Scientist: A histidine in a loop of the target sits in the middle of this site, with several nanobody side chains gathered around it. The target is an SCP orthologue domain-containing protein from the bacterium Microbispora.

Target sequence: MYEQYLHGVPEAADTVRRWARTTARQHHPALADECERIIARLVADAVPRTPADGLIKVVIIPSLTGLRIEVGDPGDPVPSGAGSEWAEVSTLAASFGASRTAQGHRAWAELRKPTRAGGDVR

Starting nanobody: EVQLVESGGGLVQPGGSLRLSCAASDYISGIVTMGWYRQAPGKGREFVAAITFSGITNYADSVKGRFTISRDNSKNTVYLQMNSLRAEDTAVYYCAAGVSPRKPKLYWGQGTQVTVSS

Predicted structure:
């Protein structure tokens, strides 16, 4: 498990990209581009919900089959007025979601290693 | 319960340099990020720079290339080197720290005055 705490500023999304790519390459190099893109979108989505004294928590959880990404924020108080950051996440992730938590808002995405082409996989 | 002590503020001419320091109390474990914010008279507090425990840095666009944040791993201390100072950098500078929390939230120092005046 790898984690970082980011200040809730627009620059946070670009700042996290290199860390995410480096972390993904240690475990699943084929997922590094997707991990970088997804984490940047989830962080950008979290920024408008994060007050000036709030932090965004970013977690990358490697497994044998892929990577799980989690982005938490205090969830207070204004929904984003920007276009959906989730469109790209939905294209790249195997699964994703978001929920309200006792500590605020949490978004997540799961990336899986590519399956073999043309294979029938269970 | 988090104690942050800033130092290094003062009066400086335009184009000059200052180095701010912020020490967190030795008892505090779990500091995951430290940074600097500033507040000019009549304005809201704005982000300046931050550094994570792992060394990831982040800067406001207005200070990129002029300010450098760094940390001393042995002392729970963060520094802000401010070069090429301008009148618009005049503000109270606040140290901030994030601690490995159940709720991600910043703790604040009392602030140190930086004045850039000819």
């Amino acid at each position: 498990m790898y984690e970082q705490y980011l200040h809730g500023v627009p620059e946070a999304a670009d700042t996290v990209r290199r860390w995410a790519r480096t972390t993904a390459r240690q475990h699943h190099p084929a997922l590094a581009d997707e991990c970088e893109r997804i984490i940047a979108r989830l962080v950008a989505d979290a920024v408008p919900r994060t007050p000036a004294d709030g932090l965004i928590k970013v977690v990358i959880i490697p497994s044998l089959t892929g990577l799980r990404i989690e982005v938490g924020d205090p969830g207070d108080p204004v929904p984003s007025g920007a276009g959906s950051e989730w469109a790209e996440v939905s294209t790249l992730a195997a699964s994703f979601g978001a929920s309200r938590t006792a500590q605020g808002h949490r978004a997540w995405a799961e990336l899986r290693k590519p399956t073999r082409a043309g294979g029938d996989v269970r | 319960e988090v104690q942050l002590v800033e130092s290094g503020g003062g009066l400086v001419q335009p184009g000059g340099s200052l180095r701010l320091s912020c020490a967190a109390s030795d008892y505090i474990s779990g500091i995951v990020t430290m940074g600097w914010y500033r507040q000019a008279p009549g304005k809201g507090r704005e982000f300046v720079a931050a550094i994570t425990f792992s060394g990831i840095t982040n800067y406001a666009d207005s200070v990129k290339g002029r300010f450098t944040i760094s940390r001393d791993n042995s002392k729970n201390t963060v520094y802000l080197q401010m070069n090429s100072l301008r009148a618009e950098d005049t503000a109270v500078y606040y140290c901030a720290a994030g601690v490995s929390p159940r709720k991600p939230k910043l703790y604040w120092g009392q602030g140190t005055q930086v004045t850039v005046s000819s």

How should I read the results?

Colleague: Every structure and binding effect here is calculated, with none measured. Numbering runs sequentially along each chain, without an antibody scheme. That histidine is target His7, and the site also includes a strand at Gln4 to Leu6, a helix from Glu11 to Thr22, and a loop around Asp53 and Leu55. Each variant is compared with the parent sequence, the best design so far.

Scientist: What does T33E do? In CDR1, Thr33 hydrogen-bonds to target His7 and rests against it and Leu55.

Colleague: Predicted binding is reduced, and no reliable pose emerges. Glutamate is probably too long and too charged for this close fit.

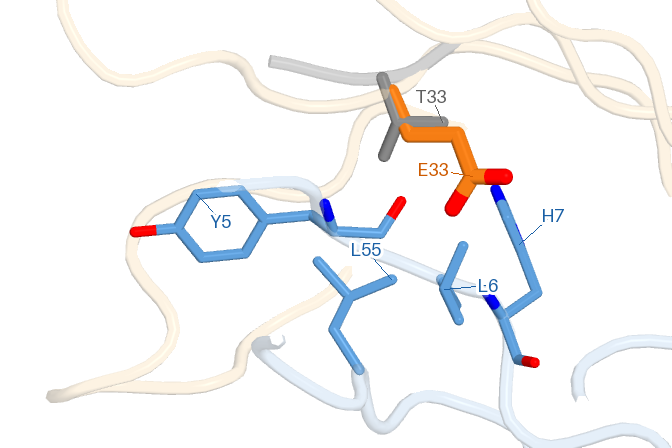
T33E overlaid on the earlier pose near target His7 and Leu55, with the old side chain gray, the new one orange and target residues blue. The close-ups each come from a single predicted structure, whose polar contacts are dashed; the description keeps to bonds found in a majority of the models.

Scientist: And G98N? Gly98, in CDR3, only grazes target Leu55.

Colleague: It is predicted to impair binding, leaving the pose uncertain. There may be no room for a side chain, or the loop may need glycine's backbone freedom.

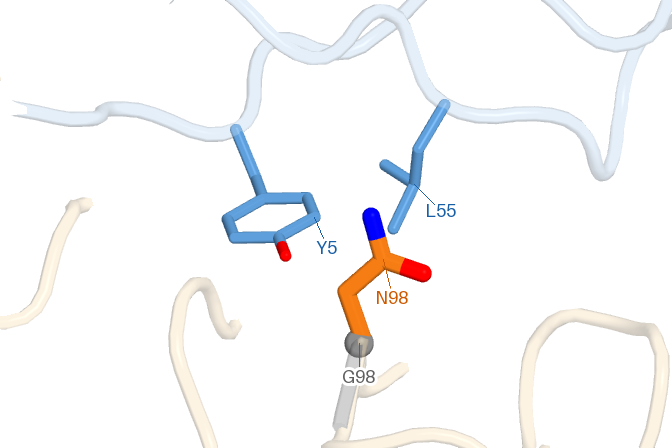
G98N overlaid on the earlier pose, with target Tyr5 and Leu55.

Scientist: In CDR2, Ile56 lies against target Gln4 and Trp19. What about I56F?

Colleague: Predicted binding is improved, so this becomes the parent sequence. Phe56 meets Thr15, Arg18 and Trp19, and its broad ring plausibly covers the helix better. The backbone of binder Thr57 gains a hydrogen bond to target Arg18, and binder Asp61 is no longer close to the like charge of target Glu11.

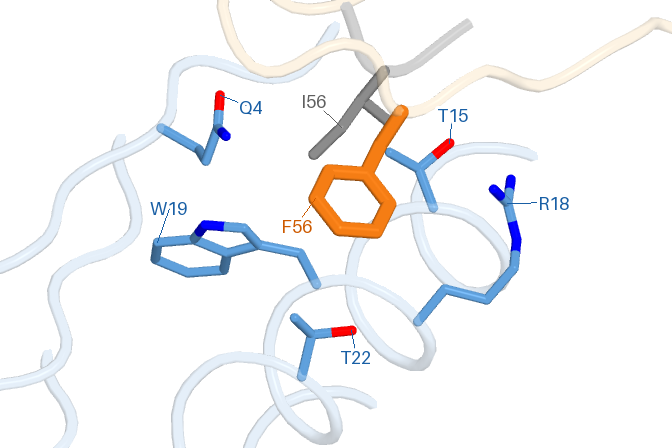
I56F with target Gln4, Thr15, Arg18 and Trp19.

Scientist: How does N58T/S100T fare? Asn58 touches target Glu11 and Thr15, bonding to the Glu11 backbone, while Ser100 contacts and hydrogen-bonds to target Tyr5.

Colleague: The pair is predicted to improve binding, and both are kept. Thr58 sits against Glu11 and hydrogen-bonds to Thr15. Thr100 has no lasting contact here, and binder Pro104 loses its backbone bond to target Leu55. A compact hydroxyl side chain may suit the helix, but neither substitution can be credited alone.

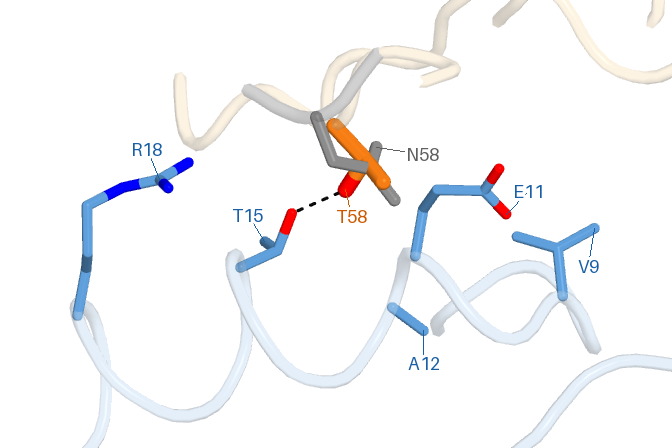
N58T with target Glu11 and Thr15.

Scientist: What if Gly98, just brushing target Leu55, is changed by G98H?

Colleague: Predicted binding is sharply reduced, with no dependable pose. As with asparagine, crowding or a strained loop is the likely cause.

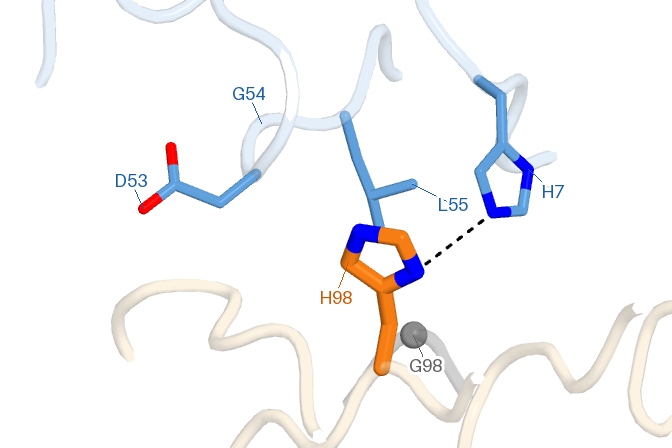
G98H with target His7, Asp53 and Leu55.

Scientist: Lys105 in CDR3 leans on target Asp53. What happens with K105V?

Colleague: It is predicted to impair binding severely, and the complex becomes uncertain. Valine lacks the reach and positive charge that presumably suit an aspartate neighbor.

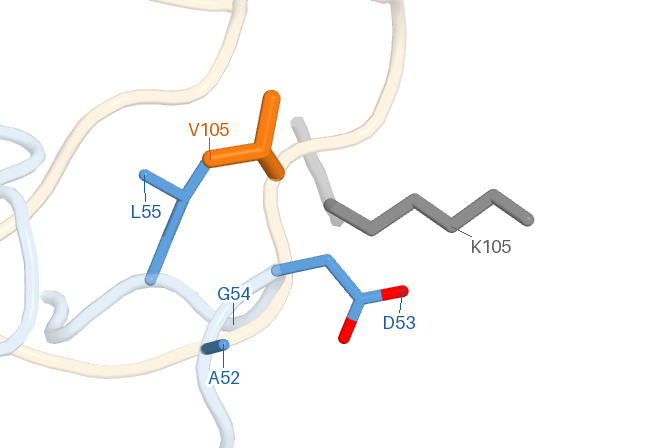
K105V overlaid on the earlier pose, with target Asp53 and Leu55.

Scientist: Take T57I/L106K. The Thr57 backbone bonds to target Thr15 and Arg18. Leu106 contacts target His7, Asp53 and Leu55, and makes a backbone-to-backbone hydrogen bond with Asp53.

Colleague: Predicted binding is greatly reduced, without a trustworthy pose. Lysine may bring a charge into a spot that suits nonpolar packing, though this variant cannot separate the substitutions.

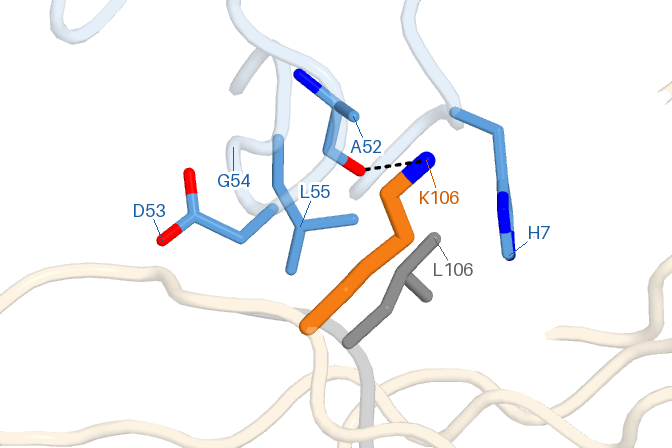
L106K with target His7, Asp53 and Leu55.

Scientist: Then what does T57I alone do, given those backbone bonds to the target helix?

Colleague: Predicted binding is essentially unchanged, and the parent sequence stays. Ile57 only skims target Thr15, while binder Phe56 adds contacts with target Leu6 and Val16, perhaps compensating. That points to L106K as the main problem in the pair.

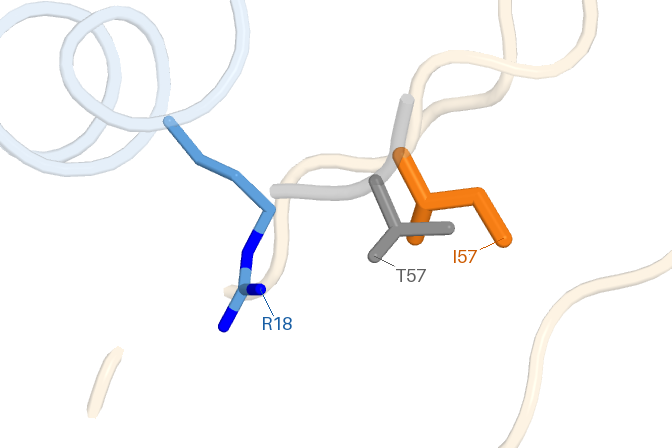
T57I with target Arg18.

Scientist: How about F56Y/K105F? Phe56 rests on target Thr15 and Trp19, and Lys105 on target Asp53.

Colleague: Together they are predicted to impair binding heavily, and no clear pose forms. Losing the lysine could be enough, as K105V suggests, so the effect of tyrosine's added hydroxyl remains unknown.

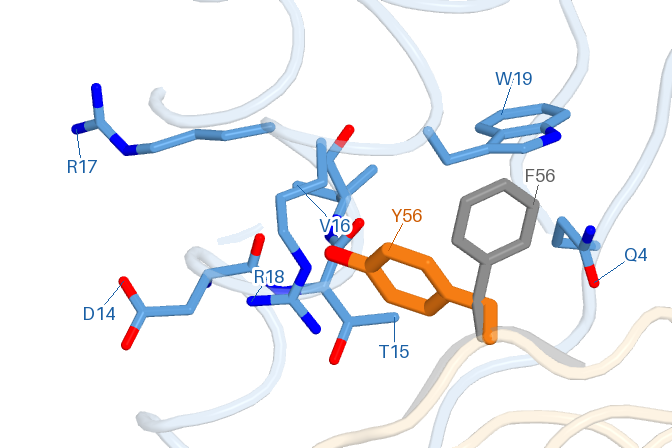
F56Y overlaid on the earlier pose, with target Thr15, Arg18 and Trp19.

Scientist: Arg102 in CDR3 has no consistent contact with the target. Does R102G matter?

Colleague: Predicted binding is improved, and it joins the parent sequence. Gly102 makes only glancing contact with target Gln103, so contacts don't explain the gain. Glycine might let the loop turn more easily.

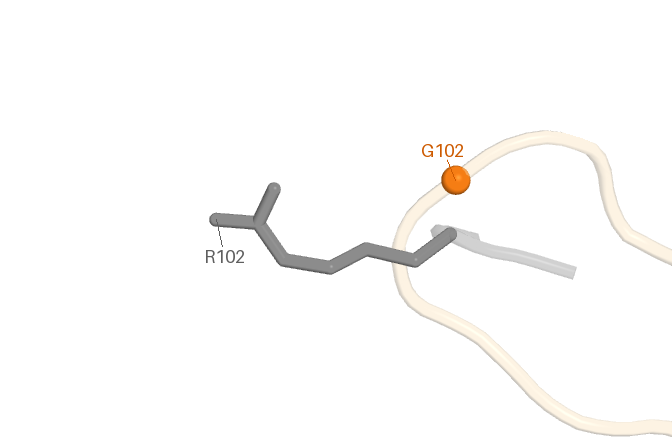
R102G, with no target residue near enough to draw.

Scientist: And G98R/G102T? These glycines lightly touch target Leu55 and Gln103, respectively.

Colleague: Here predicted binding is strongly reduced, and the pose is unresolved. Arginine fits the pattern of poorly tolerated side chains at position 98, but the threonine's share is unknown.

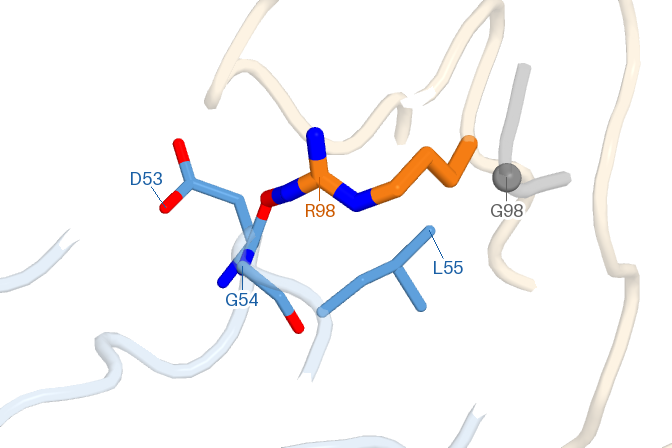
G98R with target Asp53, Gly54 and Leu55.

Scientist: Lys105 now forms a salt bridge with target Asp53 as well as lying against it. What does K105H do?

Colleague: It is predicted to impair binding substantially, with no convincing pose. Histidine is shorter and mostly neutral at physiological pH, so it probably cannot maintain that bridge.

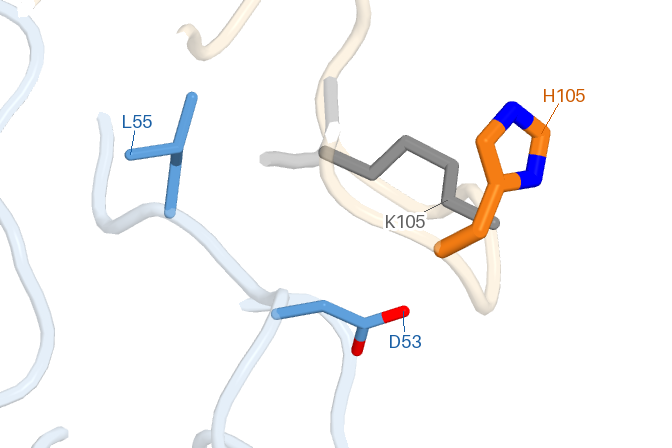
K105H overlaid on the earlier pose, with target Asp53 and Leu55.

Scientist: Consider T52I/P101L. Thr52 in CDR2 touches and hydrogen-bonds to target Gln4, while Pro101 has no stable target contact.

Colleague: With this pair, predicted binding is improved, and both carry forward. Ile52 gives up the hydrogen bond but nestles among Gln4, Leu6 and Thr15, and the backbones of binder Phe53 and Ser54 now bond to Gln4. Binder Thr33 loses touch with target Leu55, and binder Phe47 shifts from target His7 to Glu11. Leu101 still has no regular partner. Nonpolar filling between strand and helix is a plausible reason, although Ile52 is not tested alone.

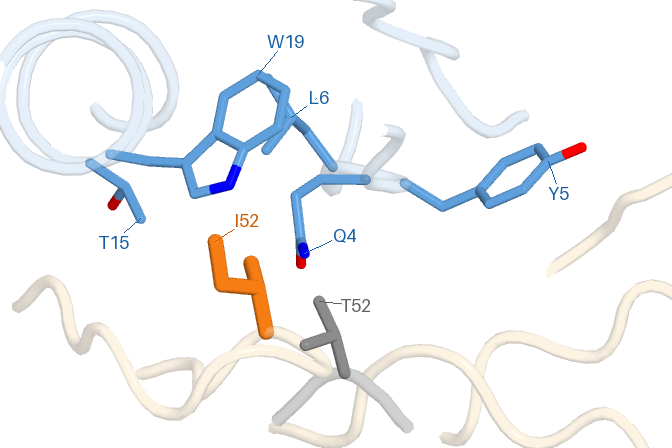
T52I with target Gln4, Leu6 and Thr15.

Scientist: Phe53 bonds to target Gln4 through its backbone. What about F53Y?

Colleague: Predicted binding is about the same, so phenylalanine stays. Tyr53 keeps the bond, as expected for a contact that doesn't use the ring.

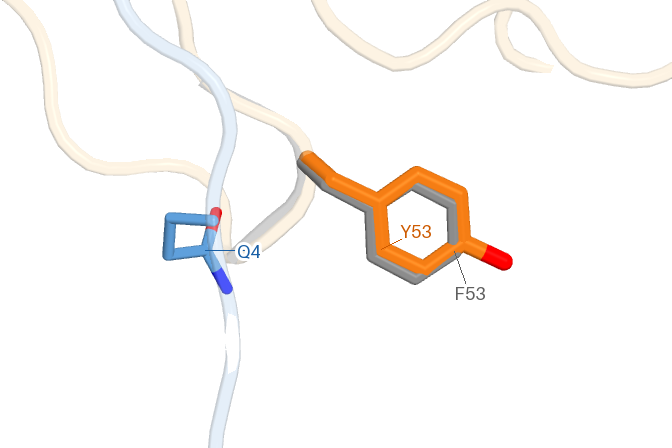
F53Y with target Gln4.

Scientist: What comes of G35K/P104N? Gly35 is just within reach of target His7, and Pro104 sits against target Tyr5 and Leu55.

Colleague: Predicted binding is drastically reduced, and no firm pose is found. Lysine could crowd His7, while asparagine removes a rigid, nonpolar ring. Either or both may be responsible.

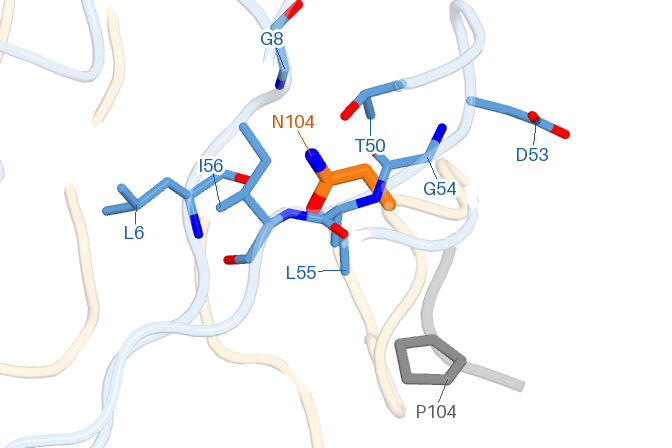
P104N overlaid on the earlier pose, with target Asp53, Gly54 and Leu55.

Scientist: And A50V/L106P? Ala50 touches target His7. Leu106 still contacts target His7, Asp53 and Leu55, with its backbone bond to Asp53.

Colleague: The combination is predicted to impair binding badly, leaving the pose in doubt. Proline has neither leucine's reach nor a backbone NH to donate, and valine may press on His7. Their effects can't be separated.

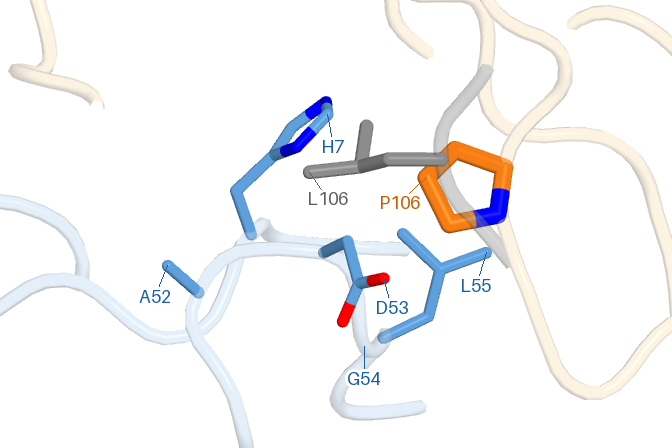
L106P with target His7, Asp53 and Leu55.

Scientist: What does G98V do at the glycine that grazes target Leu55?

Colleague: Predicted binding is much reduced, again without a reliable pose. Polar, charged and nonpolar replacements all fare poorly, suggesting a limit of space or backbone shape.

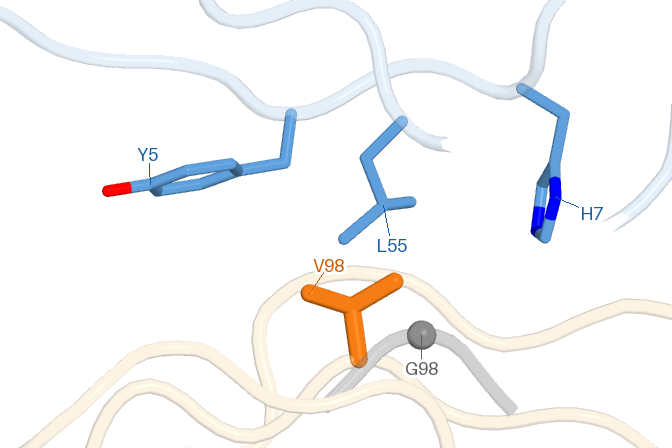
G98V with target Tyr5, His7 and Leu55.

Scientist: And K105Y, at the lysine salt-bridged to target Asp53?

Colleague: It is predicted to impair binding markedly, and the pose is unsettled. Tyrosine has length and a hydrogen-bond donor but no positive charge, which appears to be what this position needs.

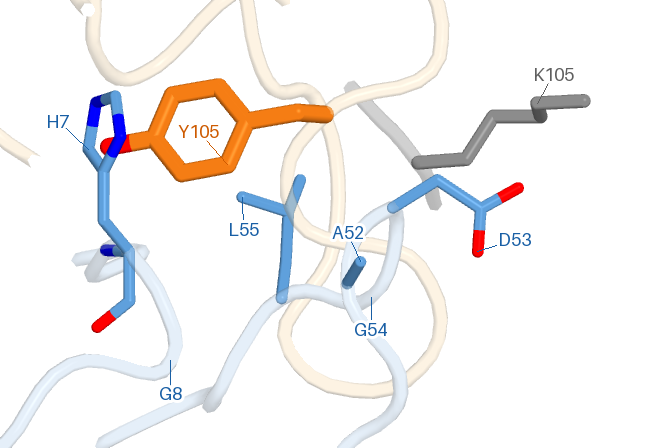
K105Y overlaid on the earlier pose, with target Asp53 and Leu55.

Scientist: Which design comes out best overall?

Colleague: The one carrying T52I/I56F/N58T/S100T/P101L/R102G. Its predicted binding is greatly improved over the start, and its interface is modelled with confidence.

Final nanobody: EVQLVESGGGLVQPGGSLRLSCAASDYISGIVTMGWYRQAPGKGREFVAAIIFSGFTTYADSVKGRFTISRDNSKNTVYLQMNSLRAEDTAVYYCAAGVTLGKPKLYWGQGTQVTVSS

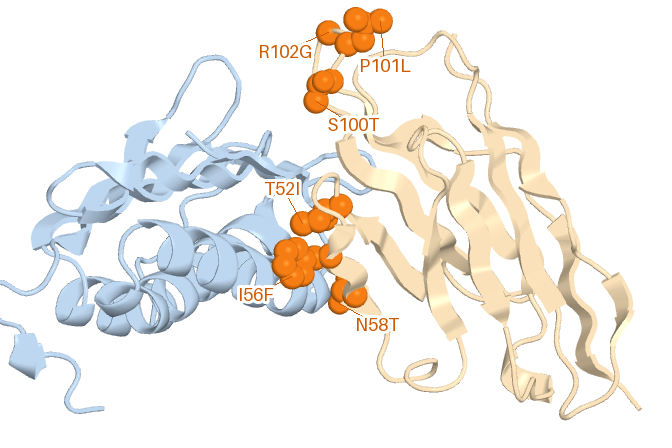
The final complex, with the target pale blue, the binder pale orange and side chains that differ from the start as orange spheres.

Scientist: So what does this target want from a binder?

Colleague: The predictions favor a close fit around target His7, with hydrogen bonds from binder Thr33 and Tyr37 and nonpolar contact from Ala50 and Leu106. At the target's Asp53 and Leu55 loop, they favor the positive charge of Lys105, the packing and backbone bond of Leu106, and glycine at binder position 98. Binder Val32, Thr100 and Pro104 cover target Tyr5.

Along the target's strand and helix, the favored design has a nonpolar Ile52 reaching target Leu6, an aromatic Phe56 against target Arg18, Trp19 and Thr22, and a small polar Thr58 bonded to target Thr15. Binder positions 53 and 57 bond through their backbones and tolerate the substitutions tried, while glycine is favored over arginine at 102.

The predictions argue against adding a side chain at binder position 98, removing the charge at 105 or putting glutamate at 33. They also disfavor lysine or proline at 106, though that evidence comes from paired substitutions.